# Editing a minibinder against a Nonlabens L,D-transpeptidase family protein

The surface this binder covered was mostly loop, with a short helical stretch, and it mixed tryptophans and aliphatic side chains with several lysines. It belonged to an L,D-transpeptidase family protein from Nonlabens sp., and the 69-residue minibinder met it with helices 3 and 4.

Target sequence: MYKLIFFLLSLLLLSGCKNTKIKKVEIIPVTKIIDSLNYSKSELTLLIDKSDYQLSVLSGKNVVKVNPVVFGTDPVKDKLMEGDRRIPEGSFKVRDFYPHKSWSKFIWINYPTEESFEKHNAAKESNMIDELASIGGEIGIHGTPLGKESLVLSKINWTWGCISMTNKDINDLYQIINKDMIIKFKK

Starting binder: MKTAEDFVAMSLDELVDYFDENSDLEGLFDTLLEAYRQARAEGMDLDRLNYAFAHLITRYEEQADAERQ

Backbone model:
């Protein structure tokens, strides 16, 4: 898909060679993909792979679309407490979703879950975190500041604990988001 | 102009002060981006530079909110 555009344009067309500018990336809308494959929007789930910097849209076990993402400033370890700049691992659901004044969209997940509290409390019991540490909240998926998509494209982990996508990709993803949609985060 | 080595050597307090005292946020973004690319190419620890980007974007939000007032 994207690879077909990358090599073909060296001699084209629209006069003014624009090779030094950001080339337009064509995005096949996720809605067109699910329509063409006869998948139900209601059966879609999300898989975020922290080590691969990817968010995948799934229908059952089938990969519908893959999007690049970046993470918090401490991107590898599992989230244990407020302020650790980490992304939680495990299974979550969409809590709410809405436009965002700075980052295009915000998709809010239901961290903390019961499993989140189990990890948090175990970390206190083992003295990995302060006994008085708060578990945190307000974790989600959002875009970037306008014109700063290089943050995602260069794999810069710039957030305080959220997942970031390009604005084009989150606007596409937003079309299939539903309350209680399952989102899984893996290492 | 600060380099990857300069940013990595700063304490978190020094980093915050550096960003809070500079009003040229676009210039800071370009400097950080170049430093980040250098650090990655040299295999340096990226934690301090990630933090610097997070702080800079917080400054973008604060400036944008002030302009909306």
């Amino acid at each position: 898909m994207y690879k077909l555009i990358f090599f073909l344009l060296s001699l084209l067309l629209l006069s003014g060679c624009k090779n030094t500018k950001i080339k337009k990336v064509e995005i096949i809308p996720v809605t067109k993909i699910i329509d063409s494959l006869n998948y139900s929007k209601s059966e879609l789930t999300l898989l975020i792979d922290k080590s691969d910097y990817q968010l995948s849209v799934l229908s059952g076990k089938n990969v519908v679309k893959v999007n690049p993402v970046v993470f918090g400033t401490d991107p590898v370890k599992d989230k244990l407490m407020e302020g650790d700049r980490r992304i939680p691992e495990g299974s979550f659901k969409v809590r709410d979703f809405y436009p965002h004044k700075s980052w295009s969209k915000f998709i809010w997940i239901n961290y903390p879950t019961e499993e989140s509290f189990e990890k948090h409390n175990a970390a206190k019991e083992s003295n990995m975190i302060d006994e008085l540490a708060s578990i945190g909240g307000e974790i989600g998926i959002h875009g970037t500041p306008l014109g700063k998509e290089s943050l995602v494209l260069s794999k810069i982990n710039w957030t305080w604990g959220c997942i970031s996508m390009t604005n084009k990709d989150i606007n596409d993803l937003y079309q299939i988001i539903n309350k209680d949609m399952i989102i899984k985060f893996k290492k | 102009m600060k380099t990857a080595e300069d940013f990595v050597a700063m304490s978190l307090d020094e980093l915050v002060d550096y960003f809070d005292e500079n009003s040229d946020l676009e210039g800071l973004f370009d400097t950080l981006l170049e430093a980040y690319r250098q650090a990655r190419a040299e295999g340096m620890d990226l934690d301090r530079l990630n933090y610097a980007f997070a702080h800079l974007i917080t400054r973008y939000e604060e400036q944008a909110d002030a302009e909306r007032q």

All structures and binding effects here were computed, not measured. Each mutant carried one edit and was compared with the baseline, meaning the best design up to that point.

## Around the target's Leu151, Ile156 and Asn157

Phe29 to Tyr seemed, in the model, to leave affinity far lower. On binder helix 3, Phe29 had rested against the target's Lys148 and Leu151, but the mutant could not be placed reliably. The added hydroxyl may have been too bulky or polar for that spot.

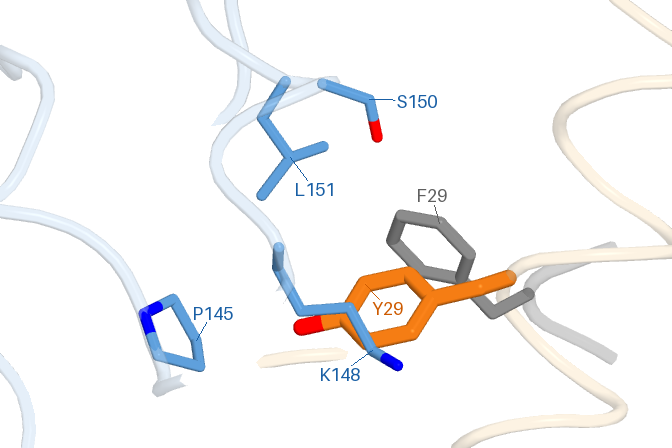
Phe29 to Tyr, overlaid on the earlier pose near target Lys148 and Leu151, with the old side chain gray, the new one orange and target residues blue. In every panel, a dashed line is a polar contact in that particular model; only those that persist from model to model count as bonds in the text.

The binder bearing Phe53 to Glu was predicted to stick far worse than the baseline. From helix 4, Phe53 had covered the target's Leu151 and Ile156, and with Glu no convincing complex emerged. Burying a carboxylate against those hydrocarbon side chains would probably have been costly.

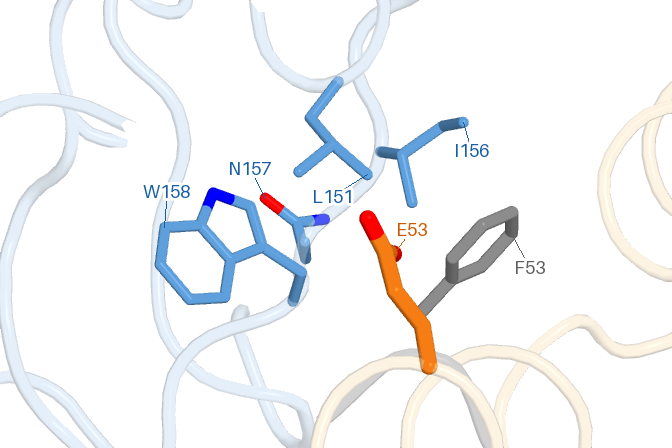
Phe53 to Glu, overlaid on the earlier pose near target Leu151 and Ile156.

With Asn50 to Glu, the binder was expected to bind less tightly. Asn50, on helix 4, had touched the target's Thr73 and Asn157 and hydrogen-bonded to the Thr73 backbone. Glu bonded to the Asn157 backbone but let go of Thr73, and the salt bridge from binder Asp47 to target Arg85 disappeared. The longer side chain apparently fitted less well.

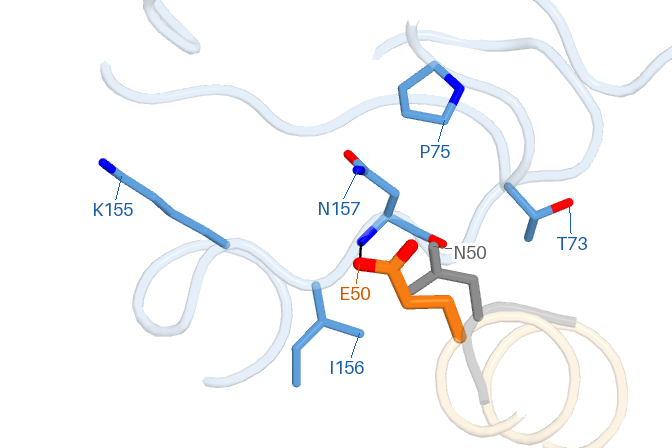
Asn50 to Glu, with target Thr73 and Asn157.

Modeling suggested that Phe29 to Met cost the binder a great deal of affinity. No dependable pose replaced the one in which Phe29 met the target's Lys148 and Leu151. Taken with the Tyr result, this suggested a need for both the shape and the nonpolar character of a phenyl ring.

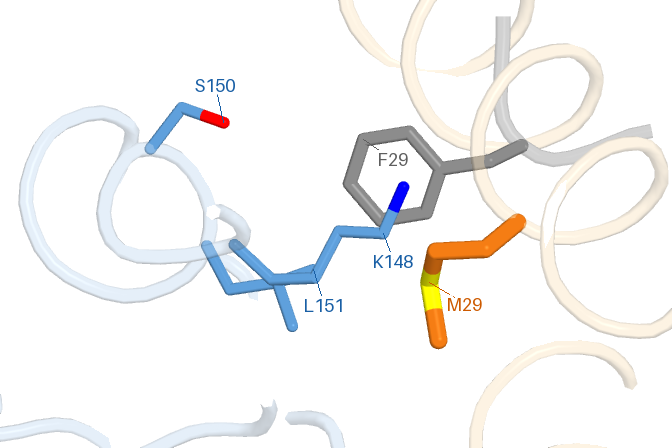
Phe29 to Met, with target Lys148, Ser150 and Leu151.

Tyr36 to Lys appeared to leave predicted affinity much lower. Tyr36, on helix 3, had leaned on the target's Ile156 and hydrogen-bonded to the Lys155 backbone, whereas the mutant's position was uncertain. Lys likely made a poor cover for Ile156, and it brought positive charge near Lys155.

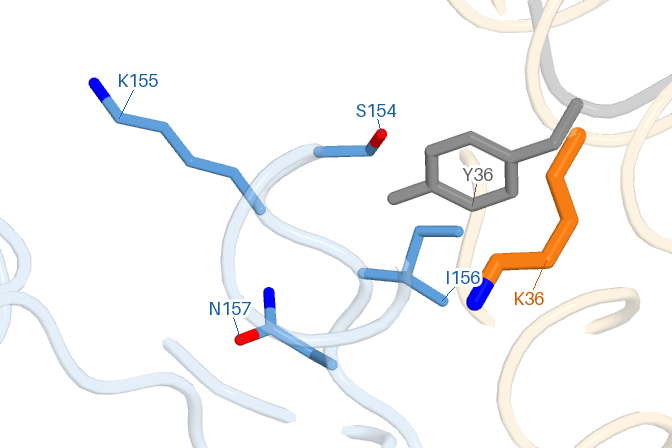
Tyr36 to Lys, overlaid on the earlier pose near target Lys155 and Ile156.

## The target's Trp160 and the margins of the site

The Ala54 to Met mutant was predicted to hold the target less well than the baseline. Ala54, on helix 4, had sat against the target's Trp160. Met also reached Thr73 and Trp158, and binder Tyr60 gained a hydrogen bond to target Lys148. However, Trp160 lost its contact with binder Tyr51 and its hydrogen bond with binder Thr58, so the extra bulk may have disturbed a close fit.

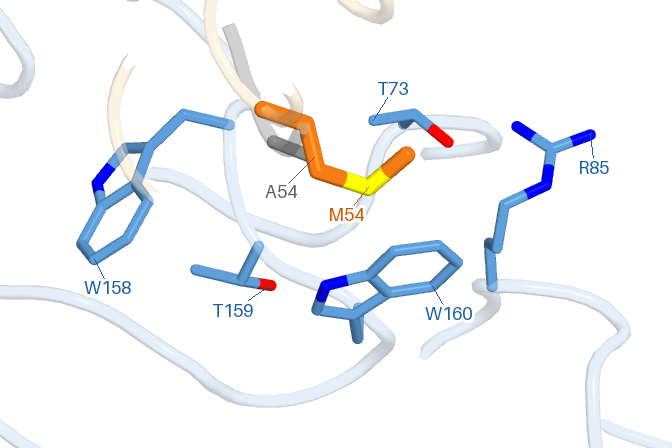
Ala54 to Met, with target Thr73, Trp158 and Trp160.

With Leu33 to Lys, much weaker binding was expected. Leu33, on helix 3, had only grazed the target's Ser150 and Ile156, yet the mutant gave no trustworthy complex. Such light contact did not explain the loss, though a charge beside the hydrophobic patch, or poorer packing within the binder, might.

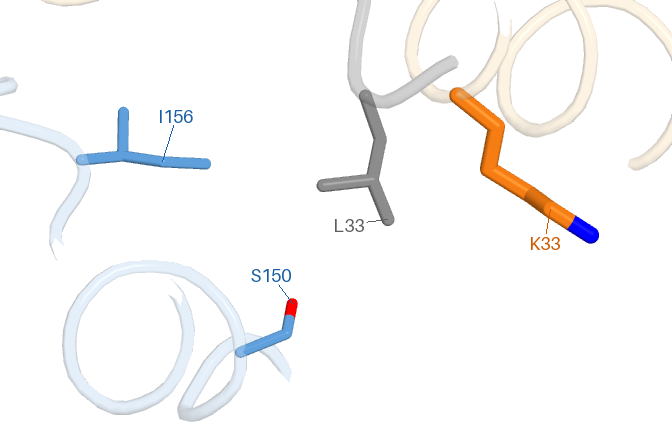
Leu33 to Lys, overlaid on the earlier pose near target Ser150 and Ile156.

Modeling suggested that the binder lost affinity upon changing Arg68 to Ile. At the end of helix 4, Arg68 had lain along the target's Lys101 despite their like charges, while Ile made no lasting target contact. Arginine's reach seemed to be worth more than any repulsion it caused.

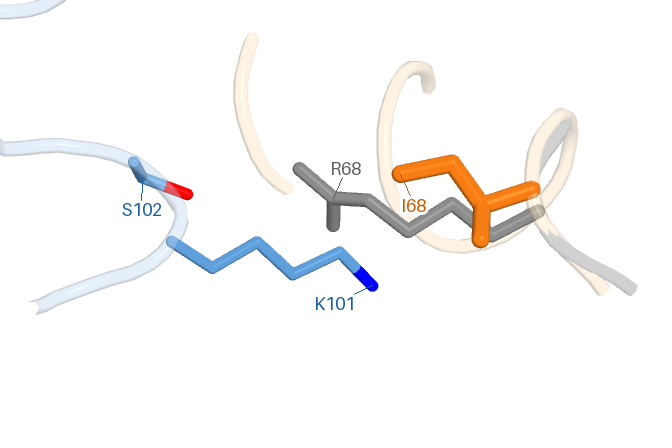
Arg68 to Ile, with target Lys101 and Ser102.

Tyr36 to Phe seemed to leave computed affinity higher. The ring stayed on the target's Ile156 but gave up the hydrogen bond to the Lys155 backbone. Elsewhere, binder Asn50 gained a hydrogen bond to the target's Asn157 backbone, and binder Arg68 gained one to Ser102. Considering the Lys mutant too, the ring was probably what mattered here. This edit was carried forward into a new baseline.

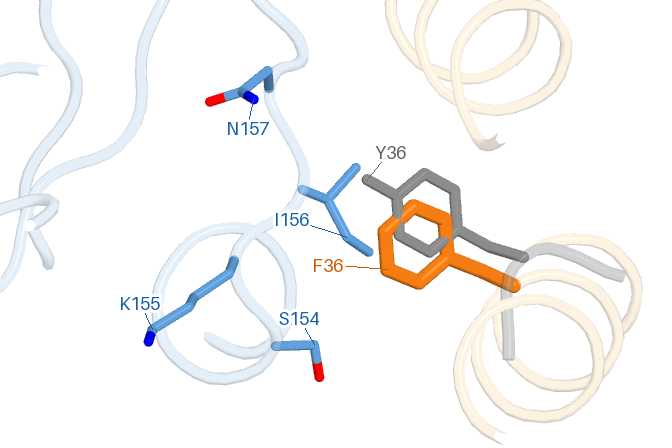
Tyr36 to Phe, with target Lys155, Ile156 and Asn157.

## The target's Lys101 to Trp103 loop

The binder carrying Glu61 to Gln was predicted to stick worse than this baseline. Glu61, on helix 4, had hydrogen-bonded to the target's Ser102 and Trp103 and pressed against the latter. Gln kept only the Ser102 bond. The two side chains are similar in size, so the carboxylate, a stronger hydrogen-bond acceptor, likely made the difference.

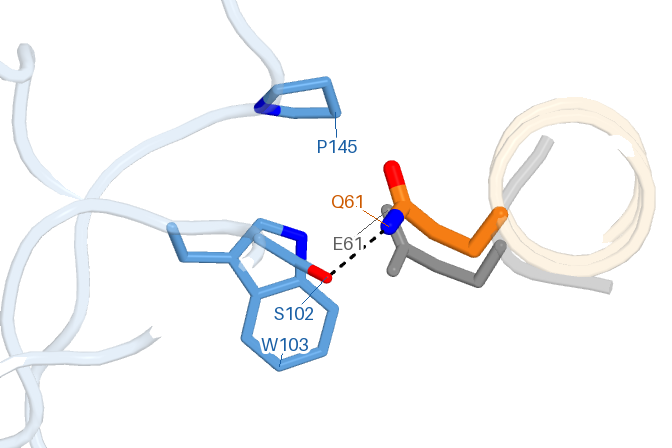
Glu61 to Gln, with target Ser102, Trp103 and Pro145.

With Arg68 to Lys, the binder was expected to bind more weakly. Arg68 had been lying against the target's Lys101 and hydrogen-bonding to Ser102, whereas Lys merely brushed Lys101. As neither Lys nor Ile could stand in, the long reach and broad guanidinium group of Arg seemed more important than charge alone.

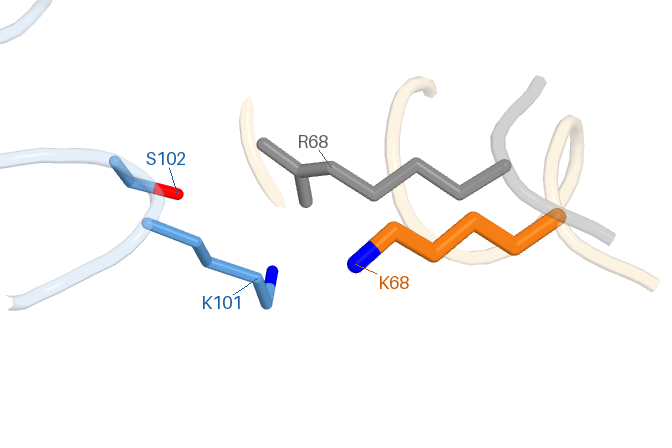
Arg68 to Lys, with target Lys101 and Ser102.

## Around the target's Thr73

Modeling pointed to a large loss of affinity upon changing Asn50 to Lys. In the baseline, Asn50 nestled against the target's Thr73 and Asn157, with a hydrogen bond to the Asn157 backbone. The mutant had no reliable pose, perhaps because Lys was too long for that space.

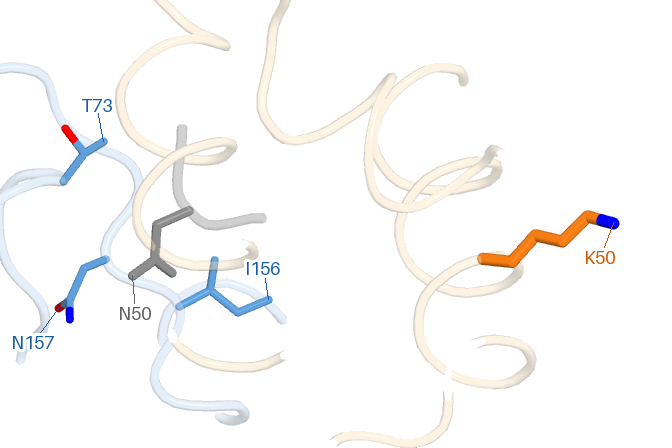
Asn50 to Lys, overlaid on the earlier pose near target Thr73 and Asn157.

Tyr51 to Met appeared to leave predicted affinity about where it was. Tyr51, on helix 4, had rested on the target's Trp160. Met kept that contact and also touched Thr73 and Arg85, so a flexible nonpolar chain could apparently do the ring's job. The baseline kept Tyr.

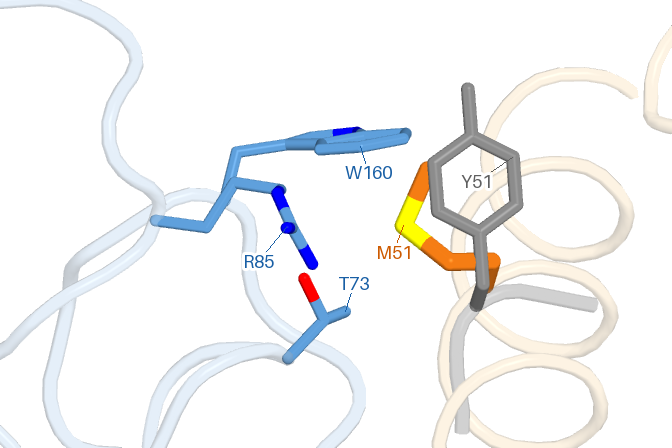
Tyr51 to Met, with target Thr73, Arg85 and Trp160.

The Asn50 to Leu mutant was predicted to stick far worse than the baseline, and no credible complex was found. Leu is close to Asn in size, but its side chain cannot hydrogen-bond to the target's Asn157 backbone. Together with Glu and Lys, it suggested that this position needed to be both short and polar.

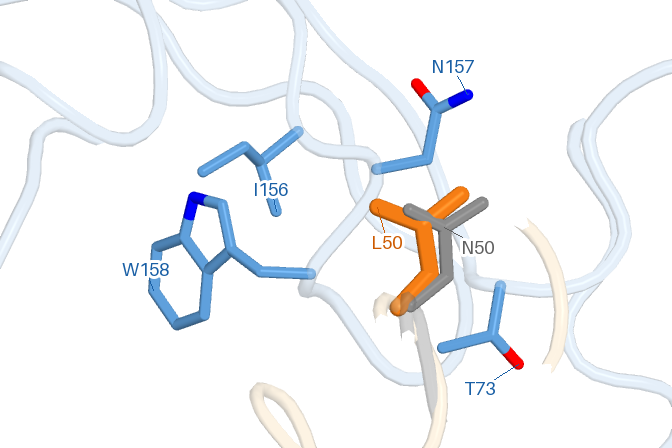
Asn50 to Leu, overlaid on the earlier pose near target Thr73 and Asn157.

## The target's Lys148 and Ser154

With Glu26 to Leu, the binder was expected to bind far less tightly. Glu26, on helix 3, had formed a salt bridge with the target's Lys148, which Leu cannot do, and the mutant could not be positioned with confidence. That charge pair may have anchored this end of the helix.

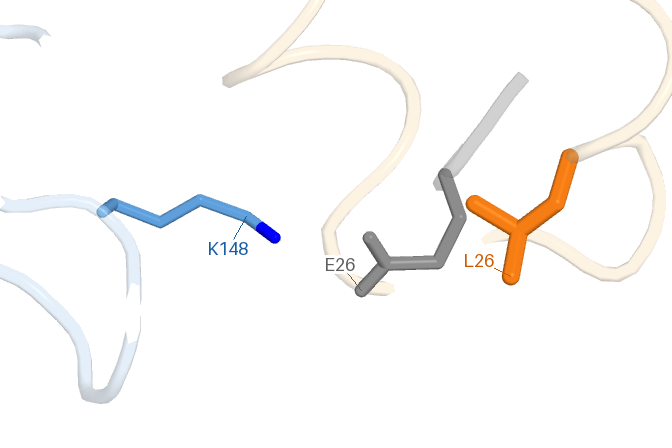
Glu26 to Leu, overlaid on the earlier pose near target Lys148.

Modeling suggested that the binder gained affinity upon changing Arg37 to His. Both side chains, on helix 3, only skimmed the target's Ser154, so the contacts did not account for the gain. Less positive charge facing a lysine-rich surface was one possibility. The edit joined Phe36 in the baseline.

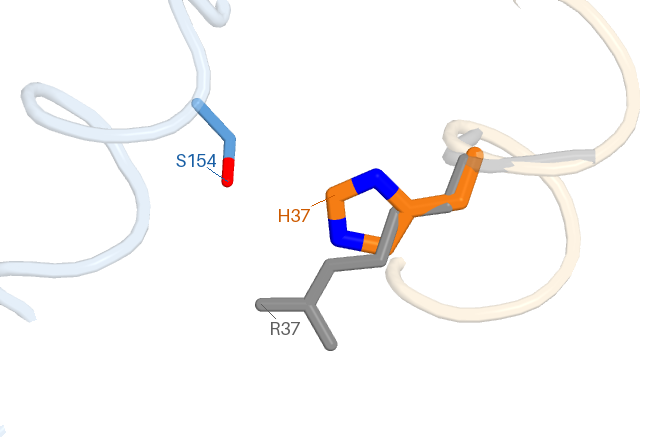
Arg37 to His, with target Ser154.

Tyr60 to Met seemed to leave computed affinity essentially unchanged. At this helix 4 position, Met lay against the target's Lys148 as Tyr had, suggesting that nonpolar contact with the lysine was enough. The edit was not kept.

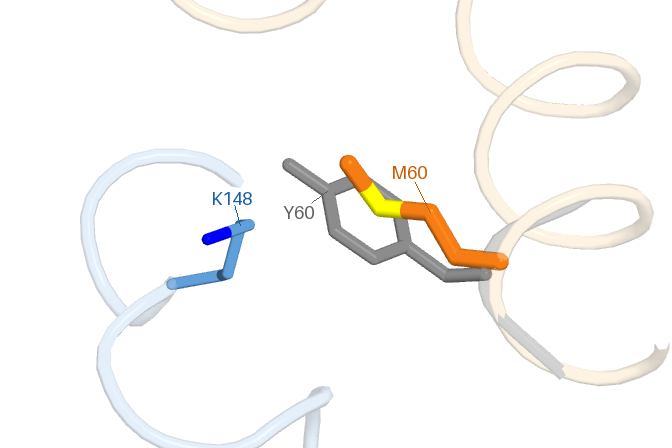
Tyr60 to Met, with target Lys148.

## The whole interface

The best design combined Tyr36 to Phe with Arg37 to His. It was predicted to bind far better than the starting binder, and its interface was modeled with confidence.

Final binder: MKTAEDFVAMSLDELVDYFDENSDLEGLFDTLLEAFHQARAEGMDLDRLNYAFAHLITRYEEQADAERQ

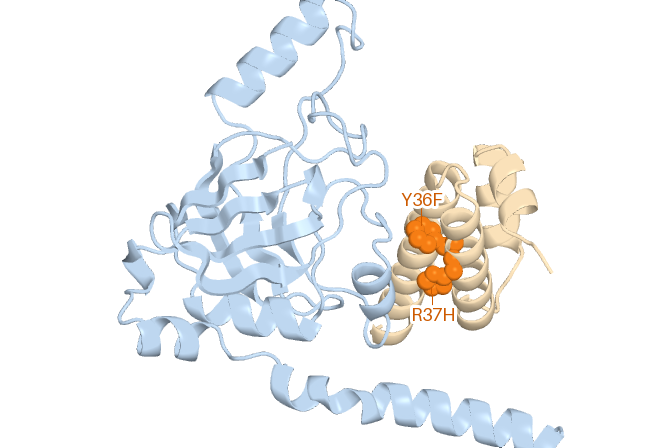
The final complex, with the target pale blue, the binder pale orange and the side chains that differ from the start as orange spheres.

The predictions favored a hydrophobic center, with binder Phe29, Phe36 and Phe53 covering the target's Leu151 and Ile156. Binder Ile57, never edited, bridged the target's Trp103, Pro145, Leu151 and Trp158. Against target Trp160, a small Ala at binder position 54 was preferred, apparently leaving room for Tyr51 and Thr58.

Around that center, they favored specific polar side chains on the binder: Glu26 for the target's Lys148, Asn50 for its Thr73 and Asn157, and Glu61 and Arg68 for its Lys101 and Ser102. His was preferred to Arg at binder position 37, while positions 51 and 60 accepted either Tyr or Met.

The changes to avoid, by these predictions, were charges at binder positions 33, 36 or 53, Tyr or Met at 29, extra bulk at 54, a long or nonpolar side chain at 50, a shorter one at 68, and loss of the carboxylate at 26 or 61.